# A minibinder for the flagellar protein FliT

The binder covers a largely helical face of FliT, a flagellar protein from a gammaproteobacterium. Hydrophobic side chains line the middle of this surface, with charged and polar ones around them.

Target sequence: MDSIARQHQWQAILQMTEQLQQLSVDESWQAMNELGARRQAGLEDFFAVPVSLKEAEEVAAGIQQILQSDQRLINRGRAHQAEMSDAVKKISGTRQAIRAYTHIHTTPT

Starting binder, 93 residues: DALFRRAFEAIARNADLPRPITRRERRGARHLYRALVDHLGWSEREAARFVGAFWLLTGLFPFFLSRIGRPNGPLPDPFAELEAFFAEEEEEE

Predicted complex (target, then binder):
Amino acid sequence: MDSIARQHQWQAILQMTEQLQQLSVDESWQAMNELGARRQAGLEDFFAVPVSLKEAEEVAAGIQQILQSDQRLINRGRAHQAEMSDAVKKISGTRQAIRAYTHIHTTPT
Amino acid sequence: DALFRRAFEAIARNADLPRPITRRERRGARHLYRALVDHLGWSEREAARFVGAFWLLTGLFPFFLSRIGRPNGPLPDPFAELEAFFAEEEEEE
């Protein structure tokens, strides 16, 4: 695969990452899951061959961007799950609240 | 290469992953790892950590998202598993 084709392939992966950010703002978790699977397939195709010296810096920088972006998405997902867990606690009564406090204080690192 | 492989597979084995990591995924992670070390001069430890974080994050993303709608049960934290592995490796030095 020539250098221009690899650059286009890499840019497509970065565009999917930007689209994931937009979907996370909308809390479209199912659509994010589908797009994430497509991005993963693209990543597997891109990395099926060795990364050349010419593209290494650009790829590393793009991966740092992906990691930062995806970490924000994970943080939003955790906040969303906490909101759902609180809703279940209201249905289940105070038992869940007591266990949540104990879990927070006893969770090892 | 050996540190990277052990870290990647140990985390994959210990994390609650929805599927095994494929040979193609491992090969791709190795290609990235080699570029960081050989072309960019990263230390093997830094490269292994970076590649491990990246591949676990992107590979686990669909699994992580599929669990967000479940109010009970823990969400996996692939970063915590990776950091614990590298902390243990440092202590063995």

All structures and effects on binding described here are computed, not measured. Each trial edits the working design, the best binder so far, and is compared with it.

## Trial 1: Leu64, Ala68 and Ile75

The binder takes leucine in place of Phe64, alanine in place of Ile68 and isoleucine in place of Leu75. In its fourth helix, Phe64 touches FliT's Ile74, Gly77 and Arg78, and Ile68 touches FliT's Trp29, Gly77 and His80. Loop residue Leu75 meets the target's Arg78 and Gln81.

Predicted affinity holds steady, and the edits are dropped. Leu64 keeps only Ile74 and Ala68 only Gly77, while Ile75 retains both partners. This patch seems to tolerate looser packing here.

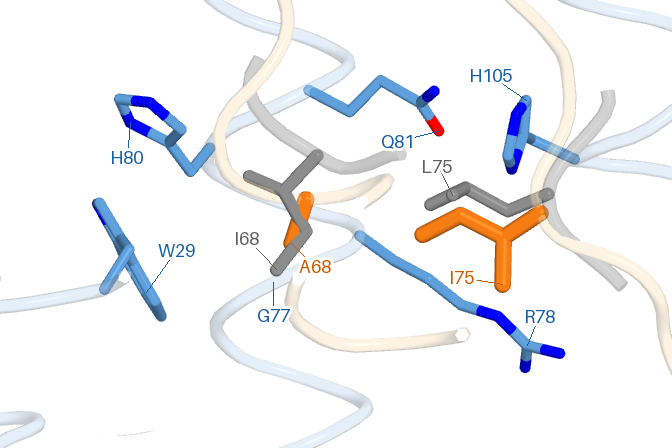
Alanine in place of Ile68 and isoleucine in place of Leu75 near FliT's Trp29, Gly77, Arg78 and Gln81, with old side chains gray, new ones orange and target residues blue. Only one of the repeated predictions is pictured each time, with dashes for its possible hydrogen bonds; the text counts only contacts that most of the models share.

## Trial 2: Ala68

Alanine in place of Ile68 now comes alone, shortening the side chain against FliT's Trp29, Gly77 and His80.

Predicted affinity barely moves, so isoleucine stays. Ala68 reaches only Gly77, but a new hydrogen bond from the binder's Arg67 backbone to FliT's Gln81 may compensate.

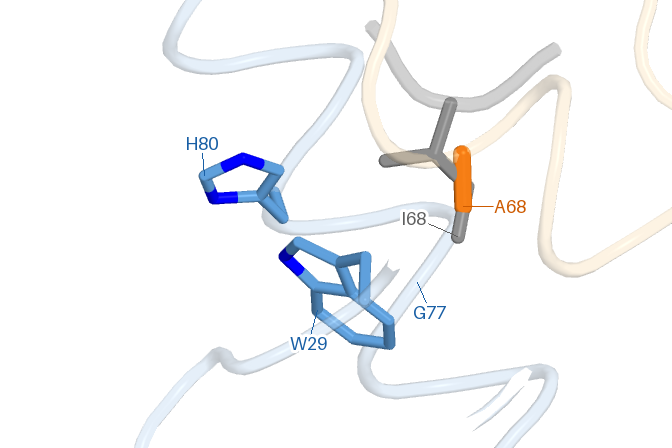
Alanine in place of Ile68, beside FliT's Trp29, Gly77 and His80.

## Trial 3: Lys61, Asn77 and Tyr79

This trial puts lysine in place of Phe61, asparagine in place of Asp77 and tyrosine in place of Phe79. Phe61, in the binder's third helix, contacts FliT's Leu20, Leu73 and Ile74. Asp77 forms a salt bridge with FliT's Arg78, and Phe79 rests on FliT's Gln71.

The edits leave predicted affinity level and are not kept. Lys61 pairs with the target's Asp70 but sits near its like-charged Arg39. Asn77 gives up the salt bridge, and Tyr79 hydrogen-bonds to Gln71. Gains and losses may cancel.

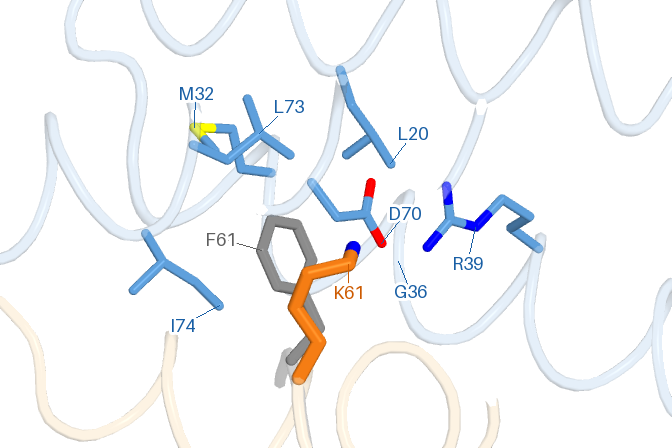
Lysine in place of Phe61, among FliT's Leu20, Arg39, Asp70, Leu73 and Ile74.

## Trial 4: Gly65

Glycine in place of Leu65 removes a fourth-helix side chain that lies against FliT's Met32 and Asn33.

With predicted affinity essentially unchanged, the edit is set aside. The Gly65 backbone hydrogen-bonds to Asn33, and the binder's Trp55, Thr58 and Pro62 gain contacts, perhaps making up for the leucine.

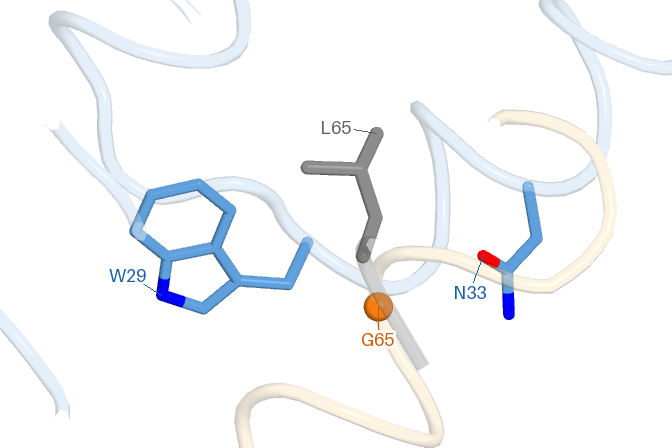
Glycine in place of Leu65 near FliT's Trp29 and Asn33, with the old binder laid onto the new pose.

## Trial 5: Glu24, Trp40 and Leu68

The edits are glutamate in place of Arg24, tryptophan in place of Leu40 and leucine in place of Ile68. In the binder's second helix, Arg24 forms salt bridges with FliT's Glu44 and Asp45, and Leu40 touches FliT's Ala56 and Glu57. Ile68 adjoins the target's Trp29.

Predicted affinity falls sharply, and all three are discarded. The modelled complex is too uncertain to read contacts from. Repulsion between Glu24 and the acidic pair is plausible, as is crowding by tryptophan, but no single edit can be blamed.

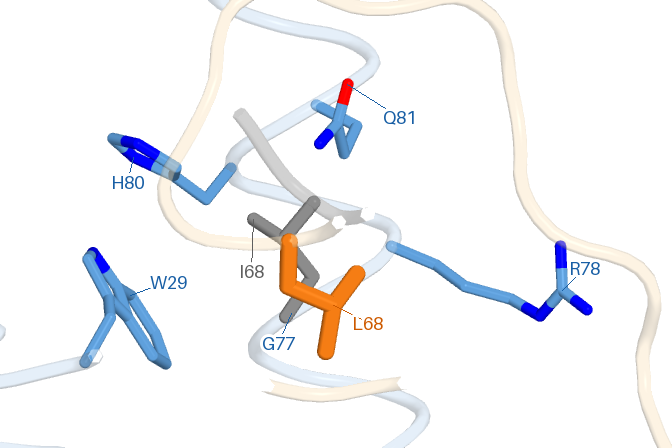
Leucine in place of Ile68, with FliT's Trp29, Gly77 and His80.

## Trial 6: Arg57

Arginine in place of Leu57 brings a charge to a third-helix position that contacts FliT's Leu67, Asp70 and Ile74.

There is no clear shift in predicted affinity, and leucine remains. Arg57 keeps those contacts and hydrogen-bonds to the target's Gln71 and Leu67 backbone. Its long aliphatic stem probably substitutes for leucine.

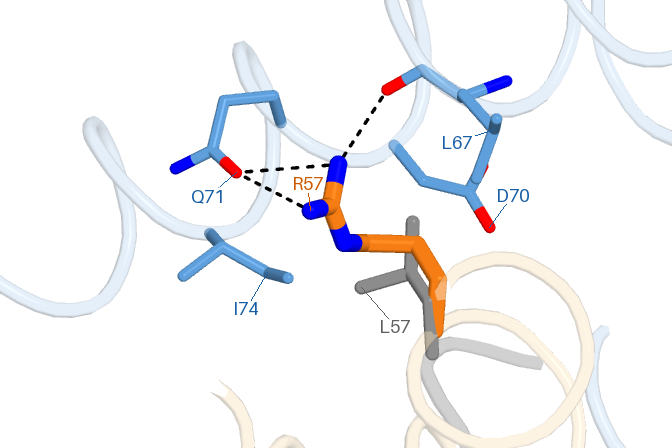
Arginine in place of Leu57, beside FliT's Leu67, Asp70, Gln71 and Ile74.

## Trial 7: His63

Histidine in place of Phe63 alters a binder loop residue with no consistent target contact.

Predicted affinity stays put, as does the working design. Histidine also makes no lasting contact, which likely explains the indifference.

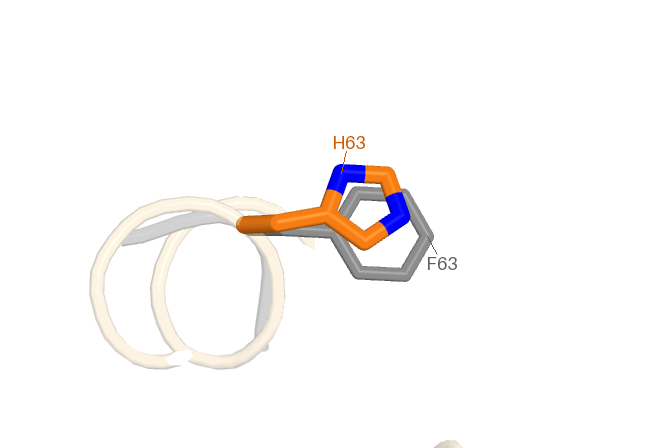
Histidine in place of Phe63, with no target residue close enough to draw.

## Trial 8: Val68

Valine in place of Ile68 trims one carbon from the side chain facing FliT's Trp29, Gly77 and His80.

The edit makes little difference to predicted affinity and is not adopted. Valine, similarly branched, appears large enough, since it reaches all three partners.

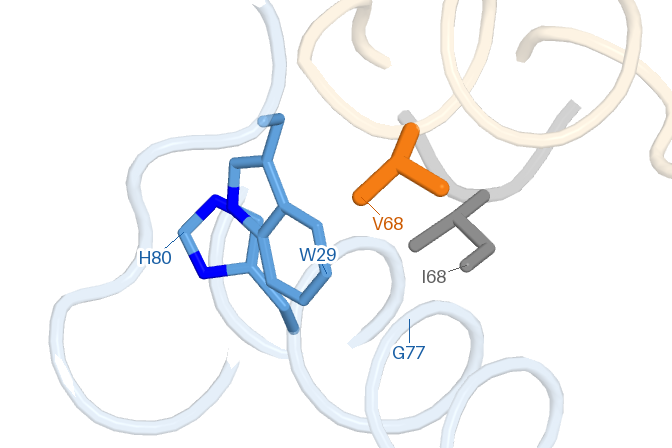
Valine in place of Ile68, against FliT's Trp29, Gly77 and His80.

## Trial 9: Asn31, Ser55 and Arg71

The binder receives asparagine in place of His31, serine in place of Trp55 and arginine in place of Pro71. His31, in the second helix, hydrogen-bonds to FliT's backbone at Phe47 and Val49 and touches its Pro50. Trp55 rests on the target's Phe47, and Pro71 on its Met84.

Predicted affinity is much as before, and nothing carries forward. Asn31 keeps the Phe47 bond and Pro50 contact, Ser55 loses touch with the target, and Arg71 only grazes FliT's Gln81. The lost contacts apparently contribute little.

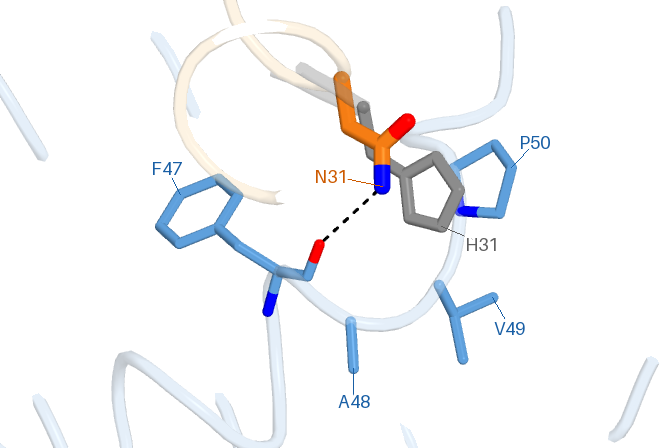
Asparagine in place of His31, along FliT's Phe47 to Pro50.

## Trial 10: Thr25

Threonine in place of Glu25 removes a second-helix negative charge lying close to FliT's Glu44.

Predicted affinity neither rises nor falls appreciably, so glutamate stays. Thr25 only brushes Glu44, and the binder's Arg24 loses its salt bridge to that residue, possibly offsetting any relief from repulsion.

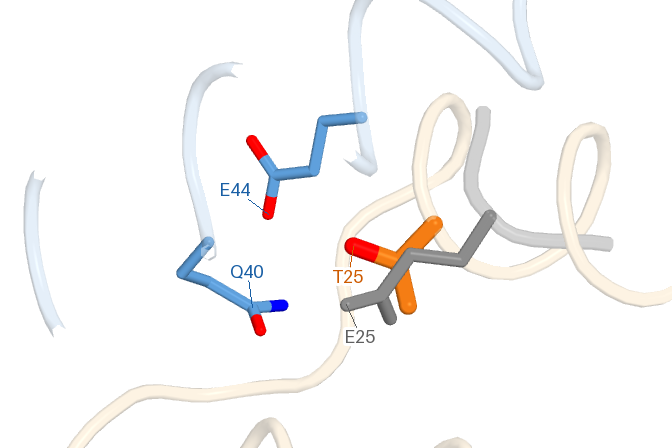
Threonine in place of Glu25, near FliT's Gln40 and Glu44.

## Trial 11: Gly63, Gly65 and Ile75

This trial combines glycine in place of Phe63, glycine in place of Leu65 and isoleucine in place of Leu75. Phe63 has no regular partner, Leu65 touches FliT's Met32 and Asn33, and Leu75 touches FliT's Arg78 and Gln81.

Predicted affinity rises greatly, and this becomes the working design. Gly63 skims Asn33, the Gly65 backbone hydrogen-bonds to FliT's Gln30 and Asn33, and Ile75 adds a backbone bond to Arg78. The binder's Thr22 also gains a bond to FliT's Glu44. Two glycines may let the backbone settle closer, but Gly65 alone is neutral in trial 4, so the credit belongs to the combination.

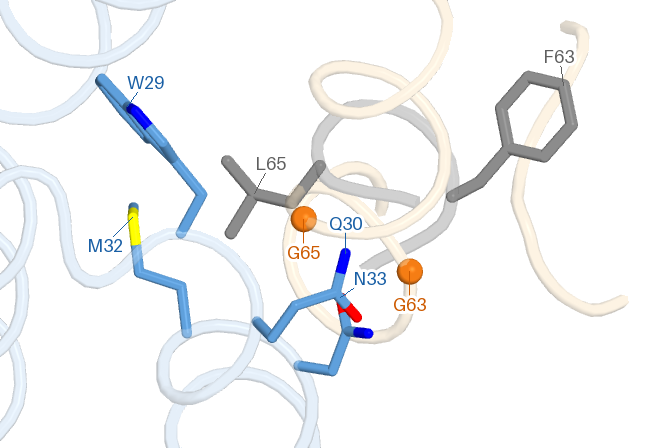
Glycine in place of both Phe63 and Leu65, near FliT's Trp29, Gln30, Met32 and Asn33.

## Trial 12: Asn31

Asparagine in place of His31 is tried by itself. The histidine now bonds to FliT's Phe47 backbone and touches its Val49 and Pro50.

No real change in predicted affinity follows, and histidine is retained. Asn31 loses Val49 but preserves the rest, suggesting that either polar side chain can serve this backbone.

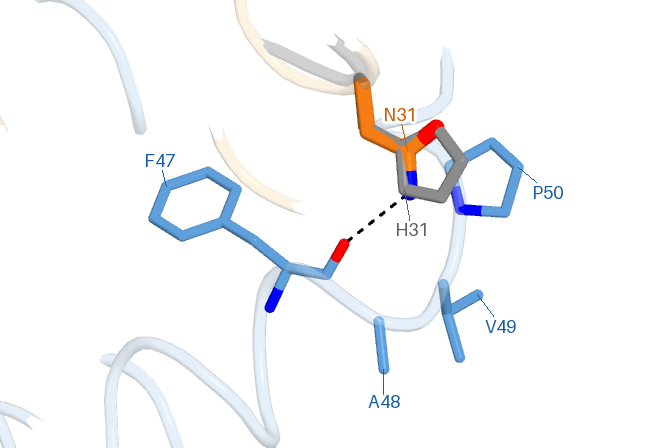
Asparagine in place of His31, beside FliT's Phe47, Val49 and Pro50.

## Trial 13: Val28, Leu61 and Lys71

The edits are valine in place of Gly28, leucine in place of Phe61 and lysine in place of Pro71. Gly28, in the second helix, lightly meets FliT's Phe47. Phe61 now spans the target's Met32, Asp70, Leu73 and Ile74, and Pro71 touches its Met84.

A steep fall in predicted affinity rules the set out. Val28 presses on FliT's Glu44 and Phe47, Leu61 keeps only Leu73, and Lys71 retains Met84. The binder's Thr22 and Glu25 lose hydrogen bonds. Valine may wedge the helices apart, or the ring at 61 may matter more than in trial 3; the causes cannot be separated.

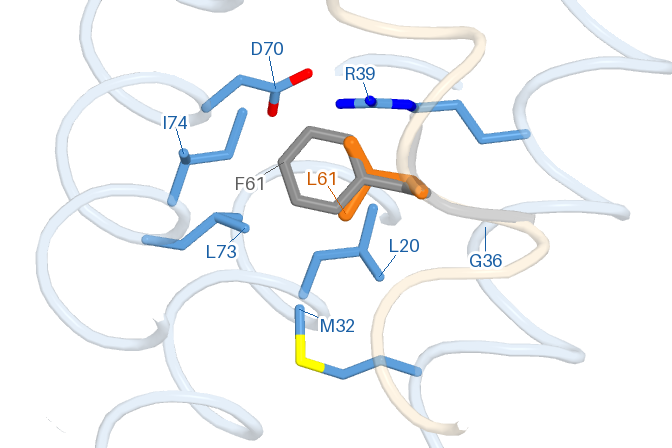
Leucine in place of Phe61, among FliT's Met32, Asp70, Leu73 and Ile74.

## Trial 14: Ala68

Alanine in place of Ile68 returns on the current working design, where isoleucine still touches FliT's Trp29, Gly77 and His80.

This time predicted affinity falls, and isoleucine stays. Ala68 keeps only Trp29, the binder's Phe61 and Phe64 each lose a contact, and Gly65 loses its bond to FliT's Gln30. Isoleucine may brace an arrangement that the starting design lacks, which would explain the contrast with trial 2.

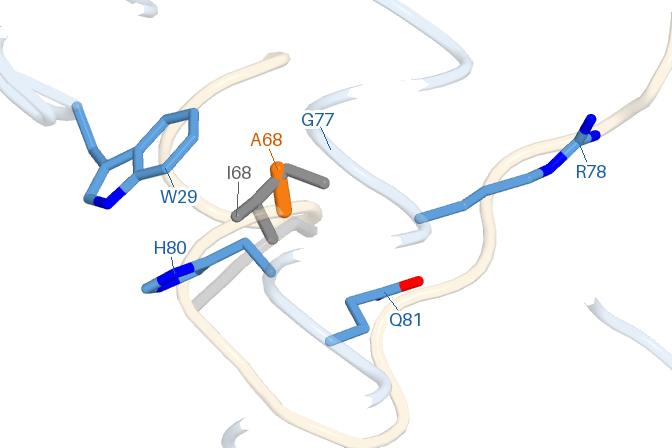
Alanine in place of Ile68, near FliT's Trp29, Gly77, His80 and Gln81.

## Trial 15: Glu73

Glutamate in place of Gly73 adds a side chain to a binder loop residue whose backbone hydrogen-bonds to FliT's Gln81.

Predicted affinity rises, and the edit joins the working design. The bond persists, while the binder's Ile75 gains a contact with FliT's Gly77 and a backbone bond to Gln81. Glutamate finds no new partner, so its own contacts do not explain the gain; it may steady the loop.

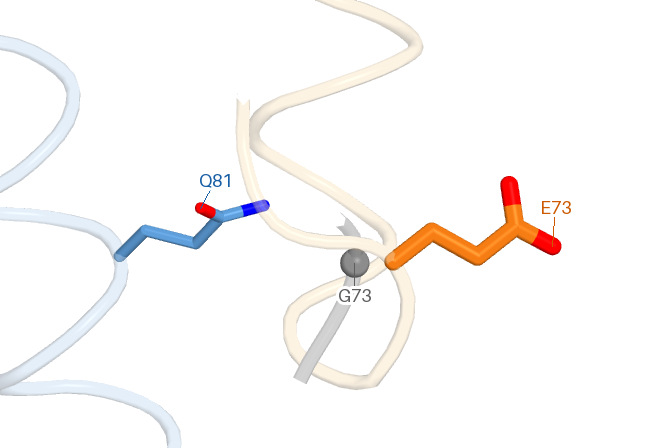
Glutamate in place of Gly73, beside FliT's Gln81.

## Trial 16: Leu64

Leucine in place of Phe64 removes a ring that now touches FliT's Trp29, Met32, Leu73, Ile74 and Gly77.

Predicted affinity is about the same, and phenylalanine stays. Leu64 keeps only a backbone bond to FliT's Asn33. The contacts do not explain why so much lost packing costs so little.

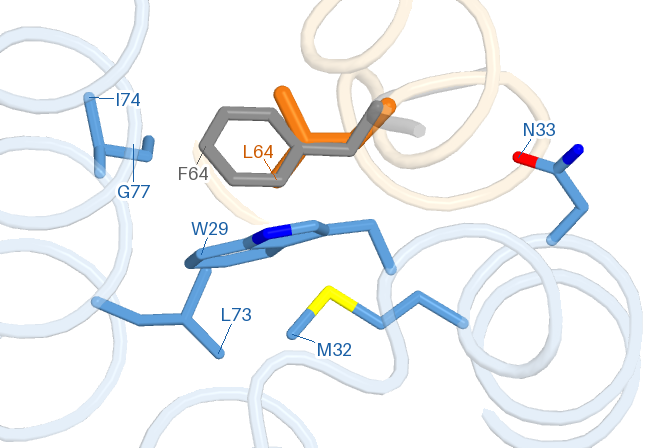
Leucine in place of Phe64, among FliT's Trp29, Met32, Asn33 and Ile74.

## The final design

The best design comes from trial 15 and carries Gly63, Gly65, Glu73 and Ile75. Its interface is modelled with confidence, and its predicted affinity is far above that of the start.

Final sequence: DALFRRAFEAIARNADLPRPITRRERRGARHLYRALVDHLGWSEREAARFVGAFWLLTGLFPGFGSRIGRPNEPIPDPFAELEAFFAEEEEEE

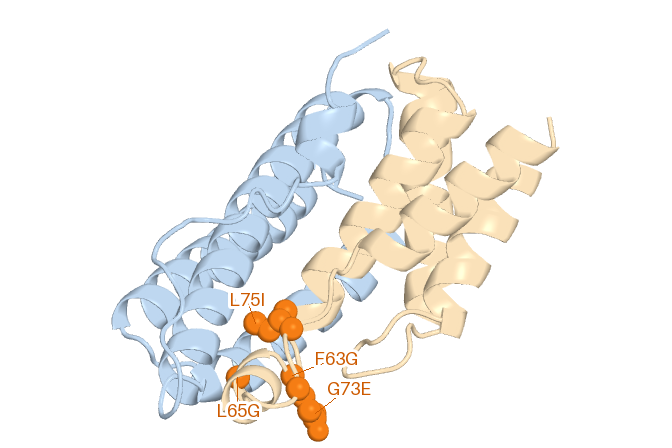
The whole final complex, with FliT pale blue, the binder pale orange and side chains that differ from the start as orange spheres.

## What FliT wants from a binder

The predictions favor a hydrophobic center, with binder Leu32, Phe50 and Phe54 covering FliT's Leu43, Phe47, Ile63 and Leu67, although these binder positions are never varied. Beside them, binder position 57 accepts leucine or arginine, and 64 phenylalanine or leucine. Position 68 favors a branched hydrophobic side chain against the target's Trp29 and His80.

Around this center, the models favor backbone hydrogen bonds. Glycines at binder positions 63 and 65 sit by FliT's Asn33, and the loop carrying Glu73 and Ile75 follows FliT's Arg78 and Gln81. Binder position 31 suits a hydrogen-bond donor, and Arg24 complements the target's Glu44 and Asp45.

The predictions argue against alanine at binder position 68 once the glycines and Ile75 are present. They also disfavor Glu24 with Trp40 and Leu68, and Val28 with Leu61 and Lys71, though only as sets.